# A nanobody on the surface of a STAS domain

The nanobody covers a largely hydrophobic helical patch, edged by charged loops, on a STAS domain-containing protein from Enterobacterales. All structures and outcomes here come from computed models judged at the interface, and none is measured.

Target: MSDQLRWELKAEQLCLIGELERETLLPLWQQRELVMERVESIDVSALERVDSGGLALLVHLRQIAIRHGRKPRFTGINDKLNSLIALYNLQKIISSSD

Starting nanobody: QVQLVESGGGSVQAGGSLRLSCAASGVTFSIEAMGWFRQAPGKQREFVAAIQIGSGSTYYADSVKGRFTITRDNAKNTMYLQMDSLKPEDTAVYYCNALTEDANGRLDVYWGQGTQVTVSS

Modelled complex:
Amino acid sequence: MSDQLRWELKAEQLCLIGELERETLLPLWQQRELVMERVESIDVSALERVDSGGLALLVHLRQIAIRHGRKPRFTGINDKLNSLIALYNLQKIISSSD
Amino acid sequence: QVQLVESGGGSVQAGGSLRLSCAASGVTFSIEAMGWFRQAPGKQREFVAAIQIGSGSTYYADSVKGRFTITRDNAKNTMYLQMDSLKPEDTAVYYCNALTEDANGRLDVYWGQGTQVTVSS
Repeated sequence: MSDQLRWELKAEQLCLIGELERETLLPLWQQRELVMERVESIDVSALERVDSGGLALLVHLRQIAIRHGRKPRFTGINDKLNSLIALYNLQKIISSSD
Repeated sequence: QVQLVESGGGSVQAGGSLRLSCAASGVTFSIEAMGWFRQAPGKQREFVAAIQIGSGSTYYADSVKGRFTITRDNAKNTMYLQMDSLKPEDTAVYYCNALTEDANGRLDVYWGQGTQVTVSS
């Protein structure tokens, strides 16, 4: 079993670290409601790999924050992740601003 | 493994047109999407246009909508970007890219080498 995904919750910022993939995401998925209770921003700068399941998880995390009346930002989006977001047409959902 | 080769760049006066091509070869996994990005000197690379391979759906950056058209020729495994009503702010190196997904769902992005587009006023 891989434990290549970690996260840290610092006040209102969720930091995702390592691999966010089908094989690694389940612990975060299971705790998603608790983790996102107070989150205002999601830092993805320390993500090394993302697959299509991982992208779907990011969409769900944003949806949870919206349910709590928030407009979370994604920070630290590198060129590779930005290309994945654009090519899946997710730019309005996974963005670094509003 | 996947190789992308751009062509069709050049210099043109404002209001003119250019057509970029991107040929893909060495594909061993499914290509899910192809697109164009551009980078002007001193700026970050920005999205221009993309096409979803399965559905054929296209989408564009707001700055190029109505002026640029992305199309694909399945028989030649080639994507095109028709650029009309060009403006000096369109001056950049244009990169094509391809999104692949392997059997395990792992996503990868492959980039071409880029082709220069220069629009003079």

Numbering is sequential along each chain and follows no antibody scheme. The target's helix presents Lys80, Ser83, Leu84, Ala86, Leu87 and Tyr88, while its loops contribute Glu21, Arg49, Asp51 and Asn89. Every edit is to the nanobody, and each variant is compared with the baseline, the best design so far.

## The end of the helix and the neighbouring loop

The binder with Tyr59→Ser and Leu107→Thr is a weaker predicted hit than the baseline. In CDR2, Tyr59 lies against the target's Ala86, Leu87 and Asn89 and hydrogen-bonds to their backbone. In CDR3, Leu107 rests on the target's Asp51, Ser52, Leu84 and Tyr88. Small polar replacements probably cover less of both patches, though the variant cannot be placed reliably.

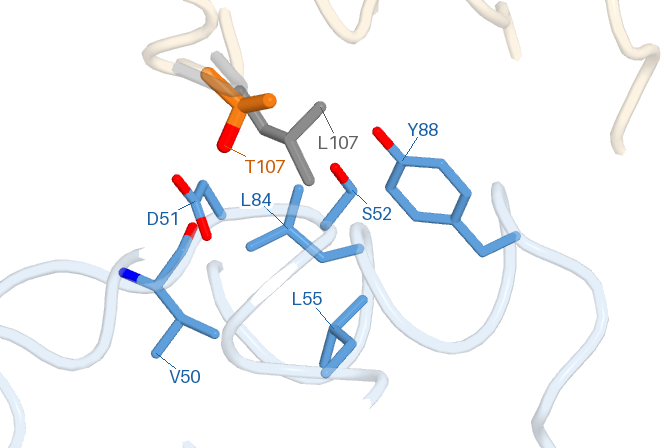
Leu107→Thr, with the old side chain gray, the new one orange and target residues, including Asp51, Leu84 and Tyr88, blue. Throughout, dashed lines are the polar contacts of just the one model drawn; the text goes by what most predictions agree on, which may be fewer bonds.

Should Gly105→Tyr and Leu107→Tyr be adopted, the target is expected to be held far more weakly. The binder's Gly105 only grazes the target's Asp51, which Leu107 also meets. The new rings may crowd this stretch of CDR3, but their positions are uncertain.

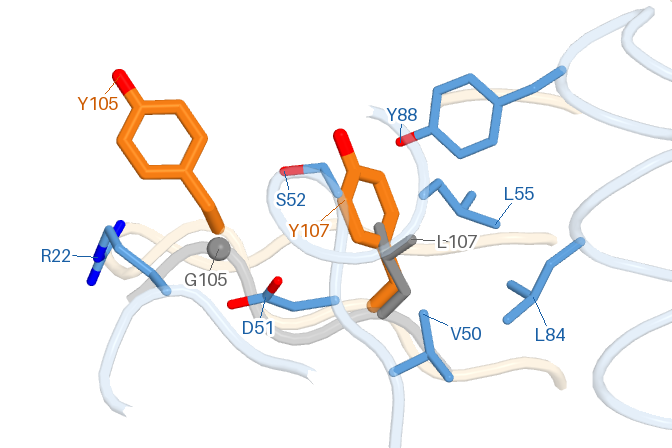
Gly105→Tyr and Leu107→Tyr, overlaid on the baseline pose near the target's Arg22, Asp51 and Tyr88.

Following Gly35→Arg and Tyr59→Pro, predicted binding is far worse than the baseline's. Gly35, in CDR1, just reaches the target's Leu87, and there may be no room for arginine. Proline removes the ring at the helix end and could distort the binder's strand. Without a dependable model, both remain inferences.

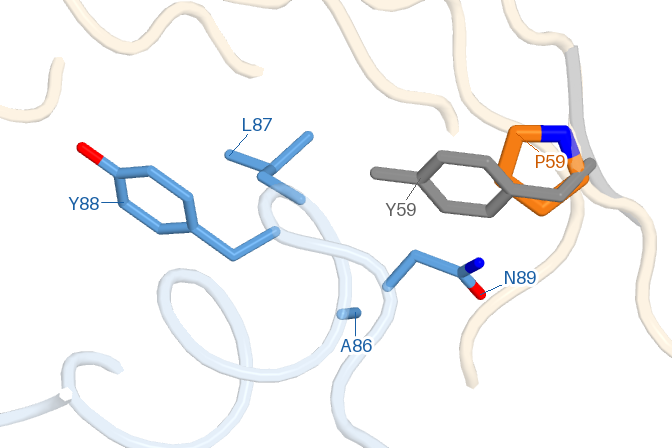
Tyr59→Pro, overlaid on the baseline pose beside the target's Ala86, Leu87 and Asn89.

With Leu99→Val and Leu107→Met, the binder is a weaker predicted hit. Leu99, in CDR3, sits against the target's Leu84, Leu87 and Tyr88. Both replacements are hydrophobic, yet no clear binding mode emerges, which suggests that this patch is sensitive to shape as well.

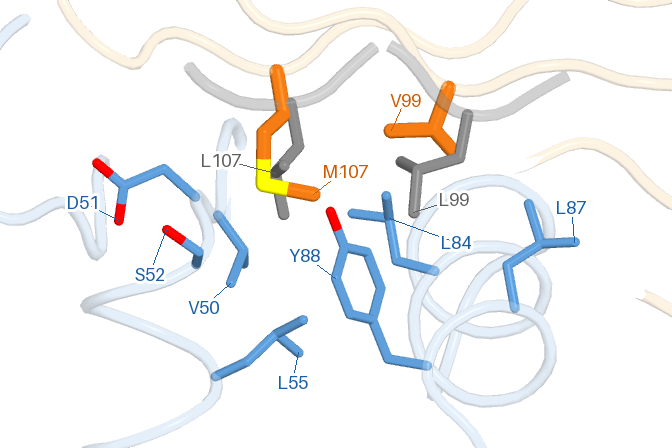
Leu99→Val and Leu107→Met among the target's Asp51, Leu84, Leu87 and Tyr88.

If Tyr59→His and Asn97→Met are adopted, the modelled hold on the target weakens. Histidine offers the helix end a smaller, more polar ring, while methionine lengthens a CDR3 side chain that only skims the target's Ser83 and Leu87. The new contacts are unresolved, and either edit could be responsible.

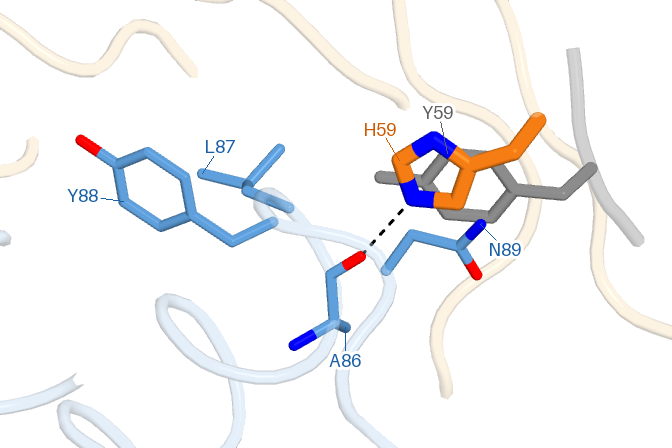
Tyr59→His beside the target's Ala86, Leu87, Tyr88 and Asn89.

## The helix face and its charged rim

After Asn104→Ser and Val109→Leu, the target is predicted to be bound worse than by the baseline. Within CDR3, Asn104 brushes the target's Arg22 and Glu23, and Val109 leans on its Ser83 and Leu84. Leucine may fit awkwardly against the helix, although the model is too uncertain to show it.

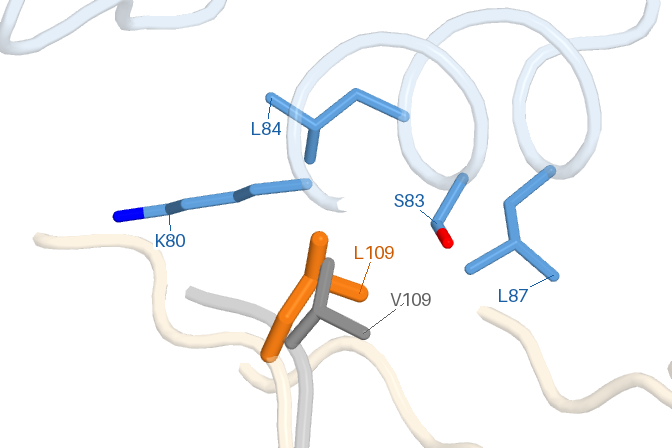
Val109→Leu, overlaid on the baseline pose against the target's Lys80, Ser83 and Leu84.

The binder carrying Tyr59→Met and Arg106→Lys is a far weaker computed hit. Its Arg106 forms a salt bridge with the target's Glu21, close to the target's similarly charged Arg49. Lysine keeps the charge but loses the flat guanidinium group, and methionine gives up a ring. Those shapes may matter, but there is no trustworthy pose to check.

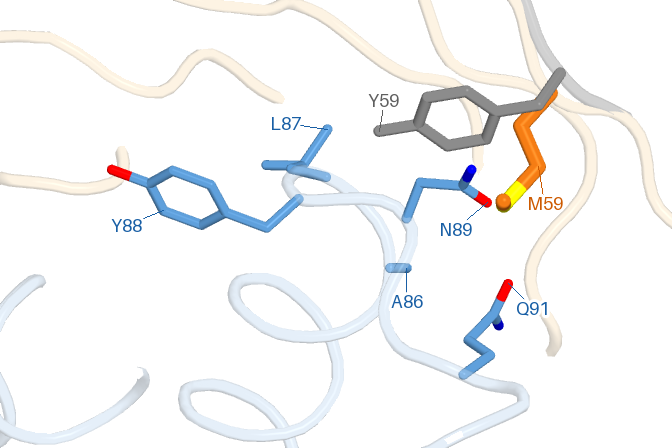
Tyr59→Met, overlaid on the baseline pose near the target's Leu87, Asn89 and Gln91.

Should Tyr59→His and Leu99→Phe be adopted, the expected hold is far weaker. The drop exceeds that of the earlier His59 variant, so phenylalanine may sit poorly where leucine meets the target's Leu84, Leu87 and Tyr88. The comparison does not isolate it, however, and its placement is unknown.

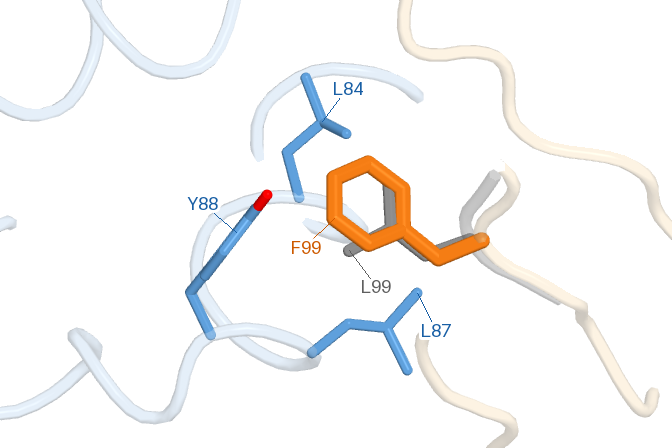
Leu99→Phe, overlaid on the baseline pose facing the target's Leu84, Leu87 and Tyr88.

Following Tyr59→Met and Leu99→Ser, modelled binding is worse than the baseline's. No reliable arrangement emerges, but serine would presumably leave the target's Leu84 and Leu87 less covered. The contacts do not explain why this pair costs less than the earlier Met59 pair.

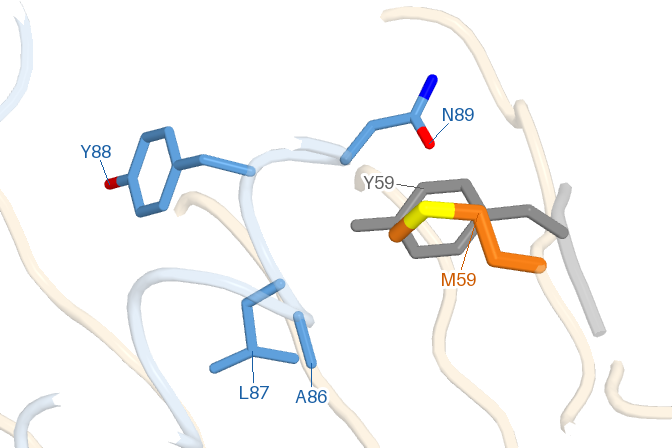
Tyr59→Met beside the target's Ala86, Leu87, Tyr88 and Asn89.

The binder with Tyr59→Phe and Leu99→Ile is predicted to be a comparable hit to the baseline. Ile99 keeps leucine's contacts, whereas Phe59 loses the backbone hydrogen bonds and touches only the target's Asn89. Elsewhere, the binder's Asn97 gains a hydrogen bond to the target's Ser83, and Val109 shifts from that serine to the target's Lys80. The tyrosine hydroxyl therefore seems dispensable here, or its loss is offset. The starting design remains the baseline.

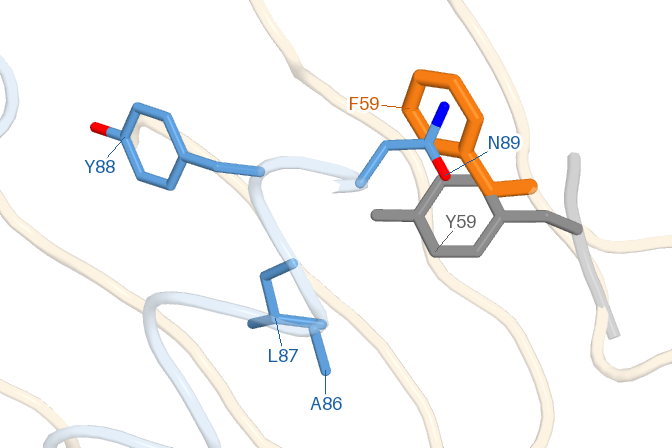
Tyr59→Phe next to the target's Ala86, Leu87, Tyr88 and Asn89.

If Arg106→Met and Leu107→Asp are adopted, the target is expected to be held far more weakly. Methionine cannot form the salt bridge to the target's Glu21, and aspartate would bring negative charge beside the target's Asp51 and hydrophobic Leu84. Both are plausible penalties, though the geometry is unresolved.

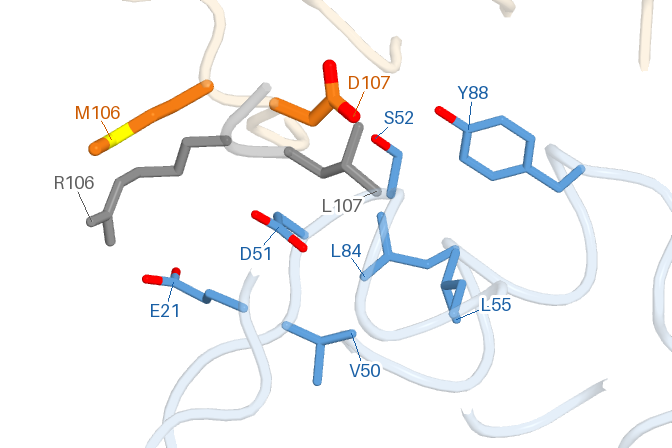
Arg106→Met and Leu107→Asp, overlaid on the baseline pose near the target's Glu21, Asp51 and Leu84.

After Tyr59→Leu and Leu107→Lys, predicted binding is far worse. Lysine might in principle pair with the target's Asp51, but no credible pose supports that. A charge probably suits the target's Leu84 and Tyr88 poorly, and the binder also loses its ring at the helix end.

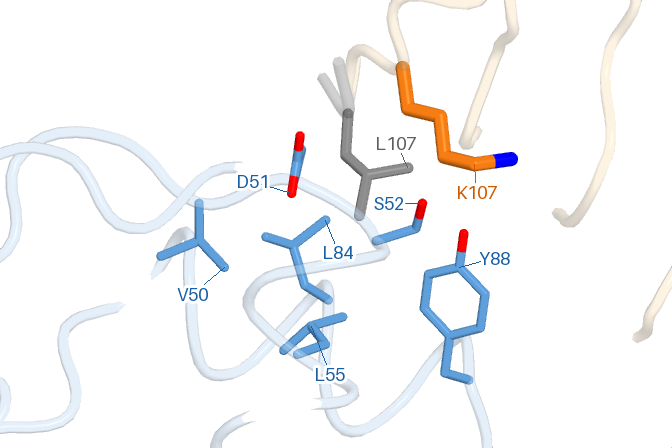
Leu107→Lys, overlaid on the baseline pose near the target's Asp51, Leu84 and Tyr88.

## Around the target's Leu87, Lys80 and Glu21

With Ala33→Val and Asn104→Asp, the binder is a far weaker predicted hit. Ala33, in CDR1, already abuts the target's Leu87, so a branched side chain could crowd it. Aspartate may also be repelled by the target's Glu23. The model is too uncertain to separate these possibilities.

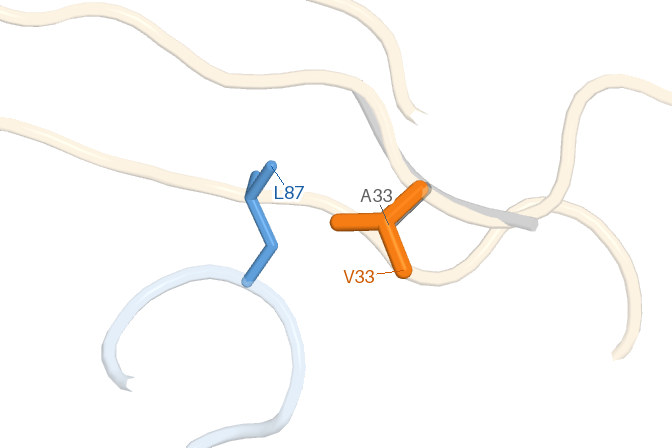
Ala33→Val, overlaid on the baseline pose beside the target's Leu87.

Should Met34→Lys and Gly105→Val be adopted, the computed hold is far weaker. The original residues hardly reach the target's Leu87 and Asp51, respectively, and the replacements cannot be placed, so contacts explain little. This methionine usually points into a nanobody's core, where lysine would be costly, and valine could restrict the CDR3 turn.

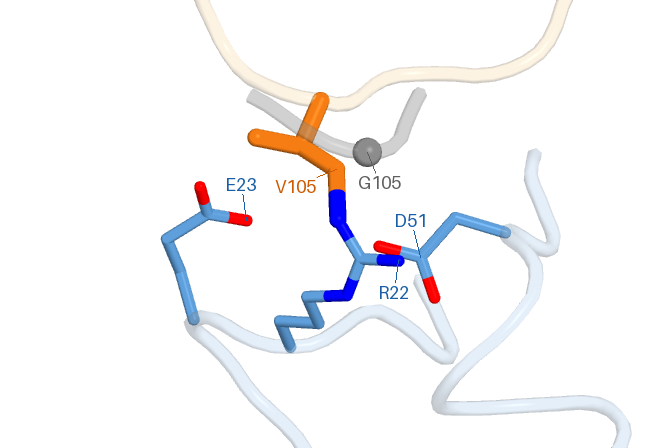
Gly105→Val near the target's Arg22, Glu23 and Asp51.

Following Leu99→Trp and Val109→Ala, the target is predicted to be bound far better than by the baseline. Trp99 still covers the target's Leu84 and Leu87, lets go of Tyr88, reaches Lys80 and hydrogen-bonds to Ser83. Ala109 leaves the target's Ser83 and Leu84 for its Lys80. An indole, broad and carrying a hydrogen-bond donor, suits this mixed surface, and alanine may make room for it, though neither edit is tested alone.

Nearby, the binder's Glu32 gains a hydrogen bond to the target's Tyr88, while Phe37 and Arg106 settle against the target's Leu87 and Arg49, respectively. The binder's Phe47 and Leu107 lose touch with the target's Gln91 and Leu84. Both edits enter the baseline.

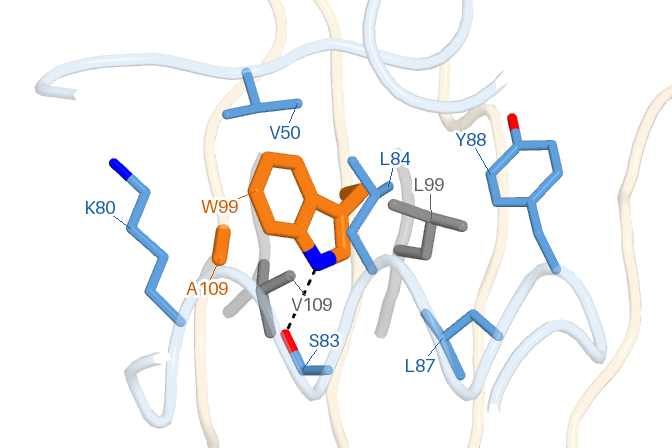
Leu99→Trp and Val109→Ala against the target's Lys80, Ser83, Leu84 and Leu87.

The binder with Ala33→Gly and Arg106→His is a stronger predicted hit than this new baseline. His106 gives up arginine's salt bridges to the target's Glu19 and Glu21, instead hydrogen-bonding to Glu21 and lying against it and Arg49. A mostly neutral ring plausibly suits this mixed-charge rim by easing repulsion from Arg49.

Gly33 draws back from the target's Leu87, which the binder's Gln52 now presses against. Framework residues Arg45 and Phe47 pick up the target's Asp79 and Gln91. Meanwhile, the binder's Phe37 loses the target's Ala86 and Leu87, and Leu107 loses a backbone hydrogen bond to the target's Arg49. The gain belongs to the pair of edits, and both are carried forward.

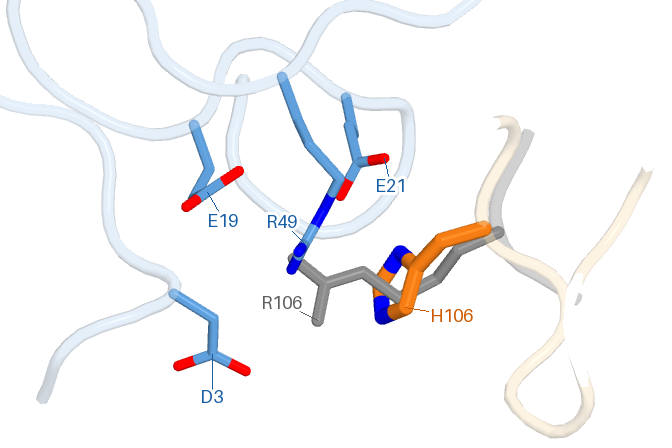
Arg106→His beside the target's Glu19, Glu21 and Arg49.

If Gln52→Trp and Ala109→Gln are adopted, the target is expected to be held far more weakly. Gln52, in CDR2, hydrogen-bonds to the backbone of the target's Leu87, a bond tryptophan probably cannot preserve. Glutamine at 109 could crowd the binder's Trp99 beside the target's Lys80. The variant has no reliable placement, and neither edit is kept.

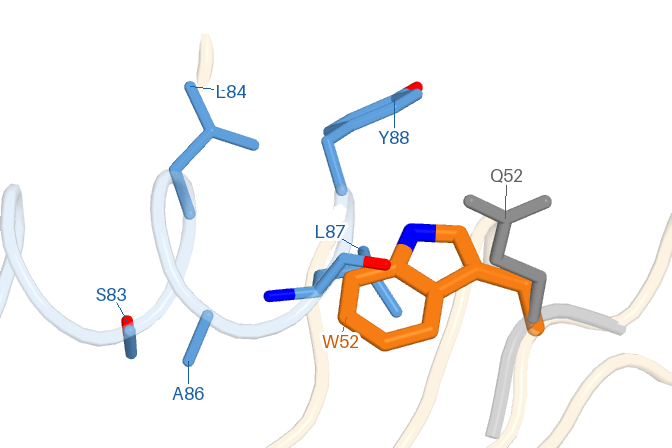
Gln52→Trp, overlaid on the baseline pose near the target's Ala86, Leu87 and Tyr88.

## The whole interface

The best design carries Ala33→Gly, Leu99→Trp, Arg106→His and Val109→Ala. It is predicted to bind far better than the start, with moderate confidence in the modelled interface.

Final nanobody: QVQLVESGGGSVQAGGSLRLSCAASGVTFSIEGMGWFRQAPGKQREFVAAIQIGSGSTYYADSVKGRFTITRDNAKNTMYLQMDSLKPEDTAVYYCNAWTEDANGHLDAYWGQGTQVTVSS

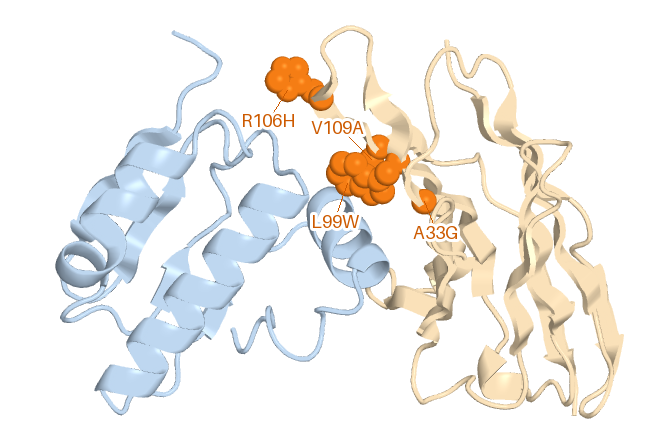
The final complex, with the target pale blue, the binder pale orange and side chains that differ from the start as orange spheres.

The predictions favor broad hydrophobic cover of the target's Leu84 and Leu87, with a hydrogen bond to its Ser83, supplied by tryptophan at binder position 99 paired with a small residue at 109. Polar side chains frame this centre: the binder's Glu32, Gln52 and Asp108 meet the target's Tyr88, Leu87 backbone and Lys80, respectively. Framework residues Phe37, Arg45, Phe47 and Trp111 extend the cover along the helix.

At the helix end, the models favor tyrosine at binder position 59 and tolerate phenylalanine alongside Ile99. The ring may matter more than the hydroxyl, since the final Tyr59 rests on the target's Leu87 and Asn89 without its initial hydrogen bonds. By the target's Glu21 and Arg49, they favor a polar ring, His106, in combination with Gly33.

The predictions argue against added bulk at binder positions 33, 35, 52, 105 and 109, and against replacing Leu107, especially with a charged or large aromatic residue, even though it is not among the final design's main contacts. These cautions all come from paired edits, so each is firmer for the combination than for any single position.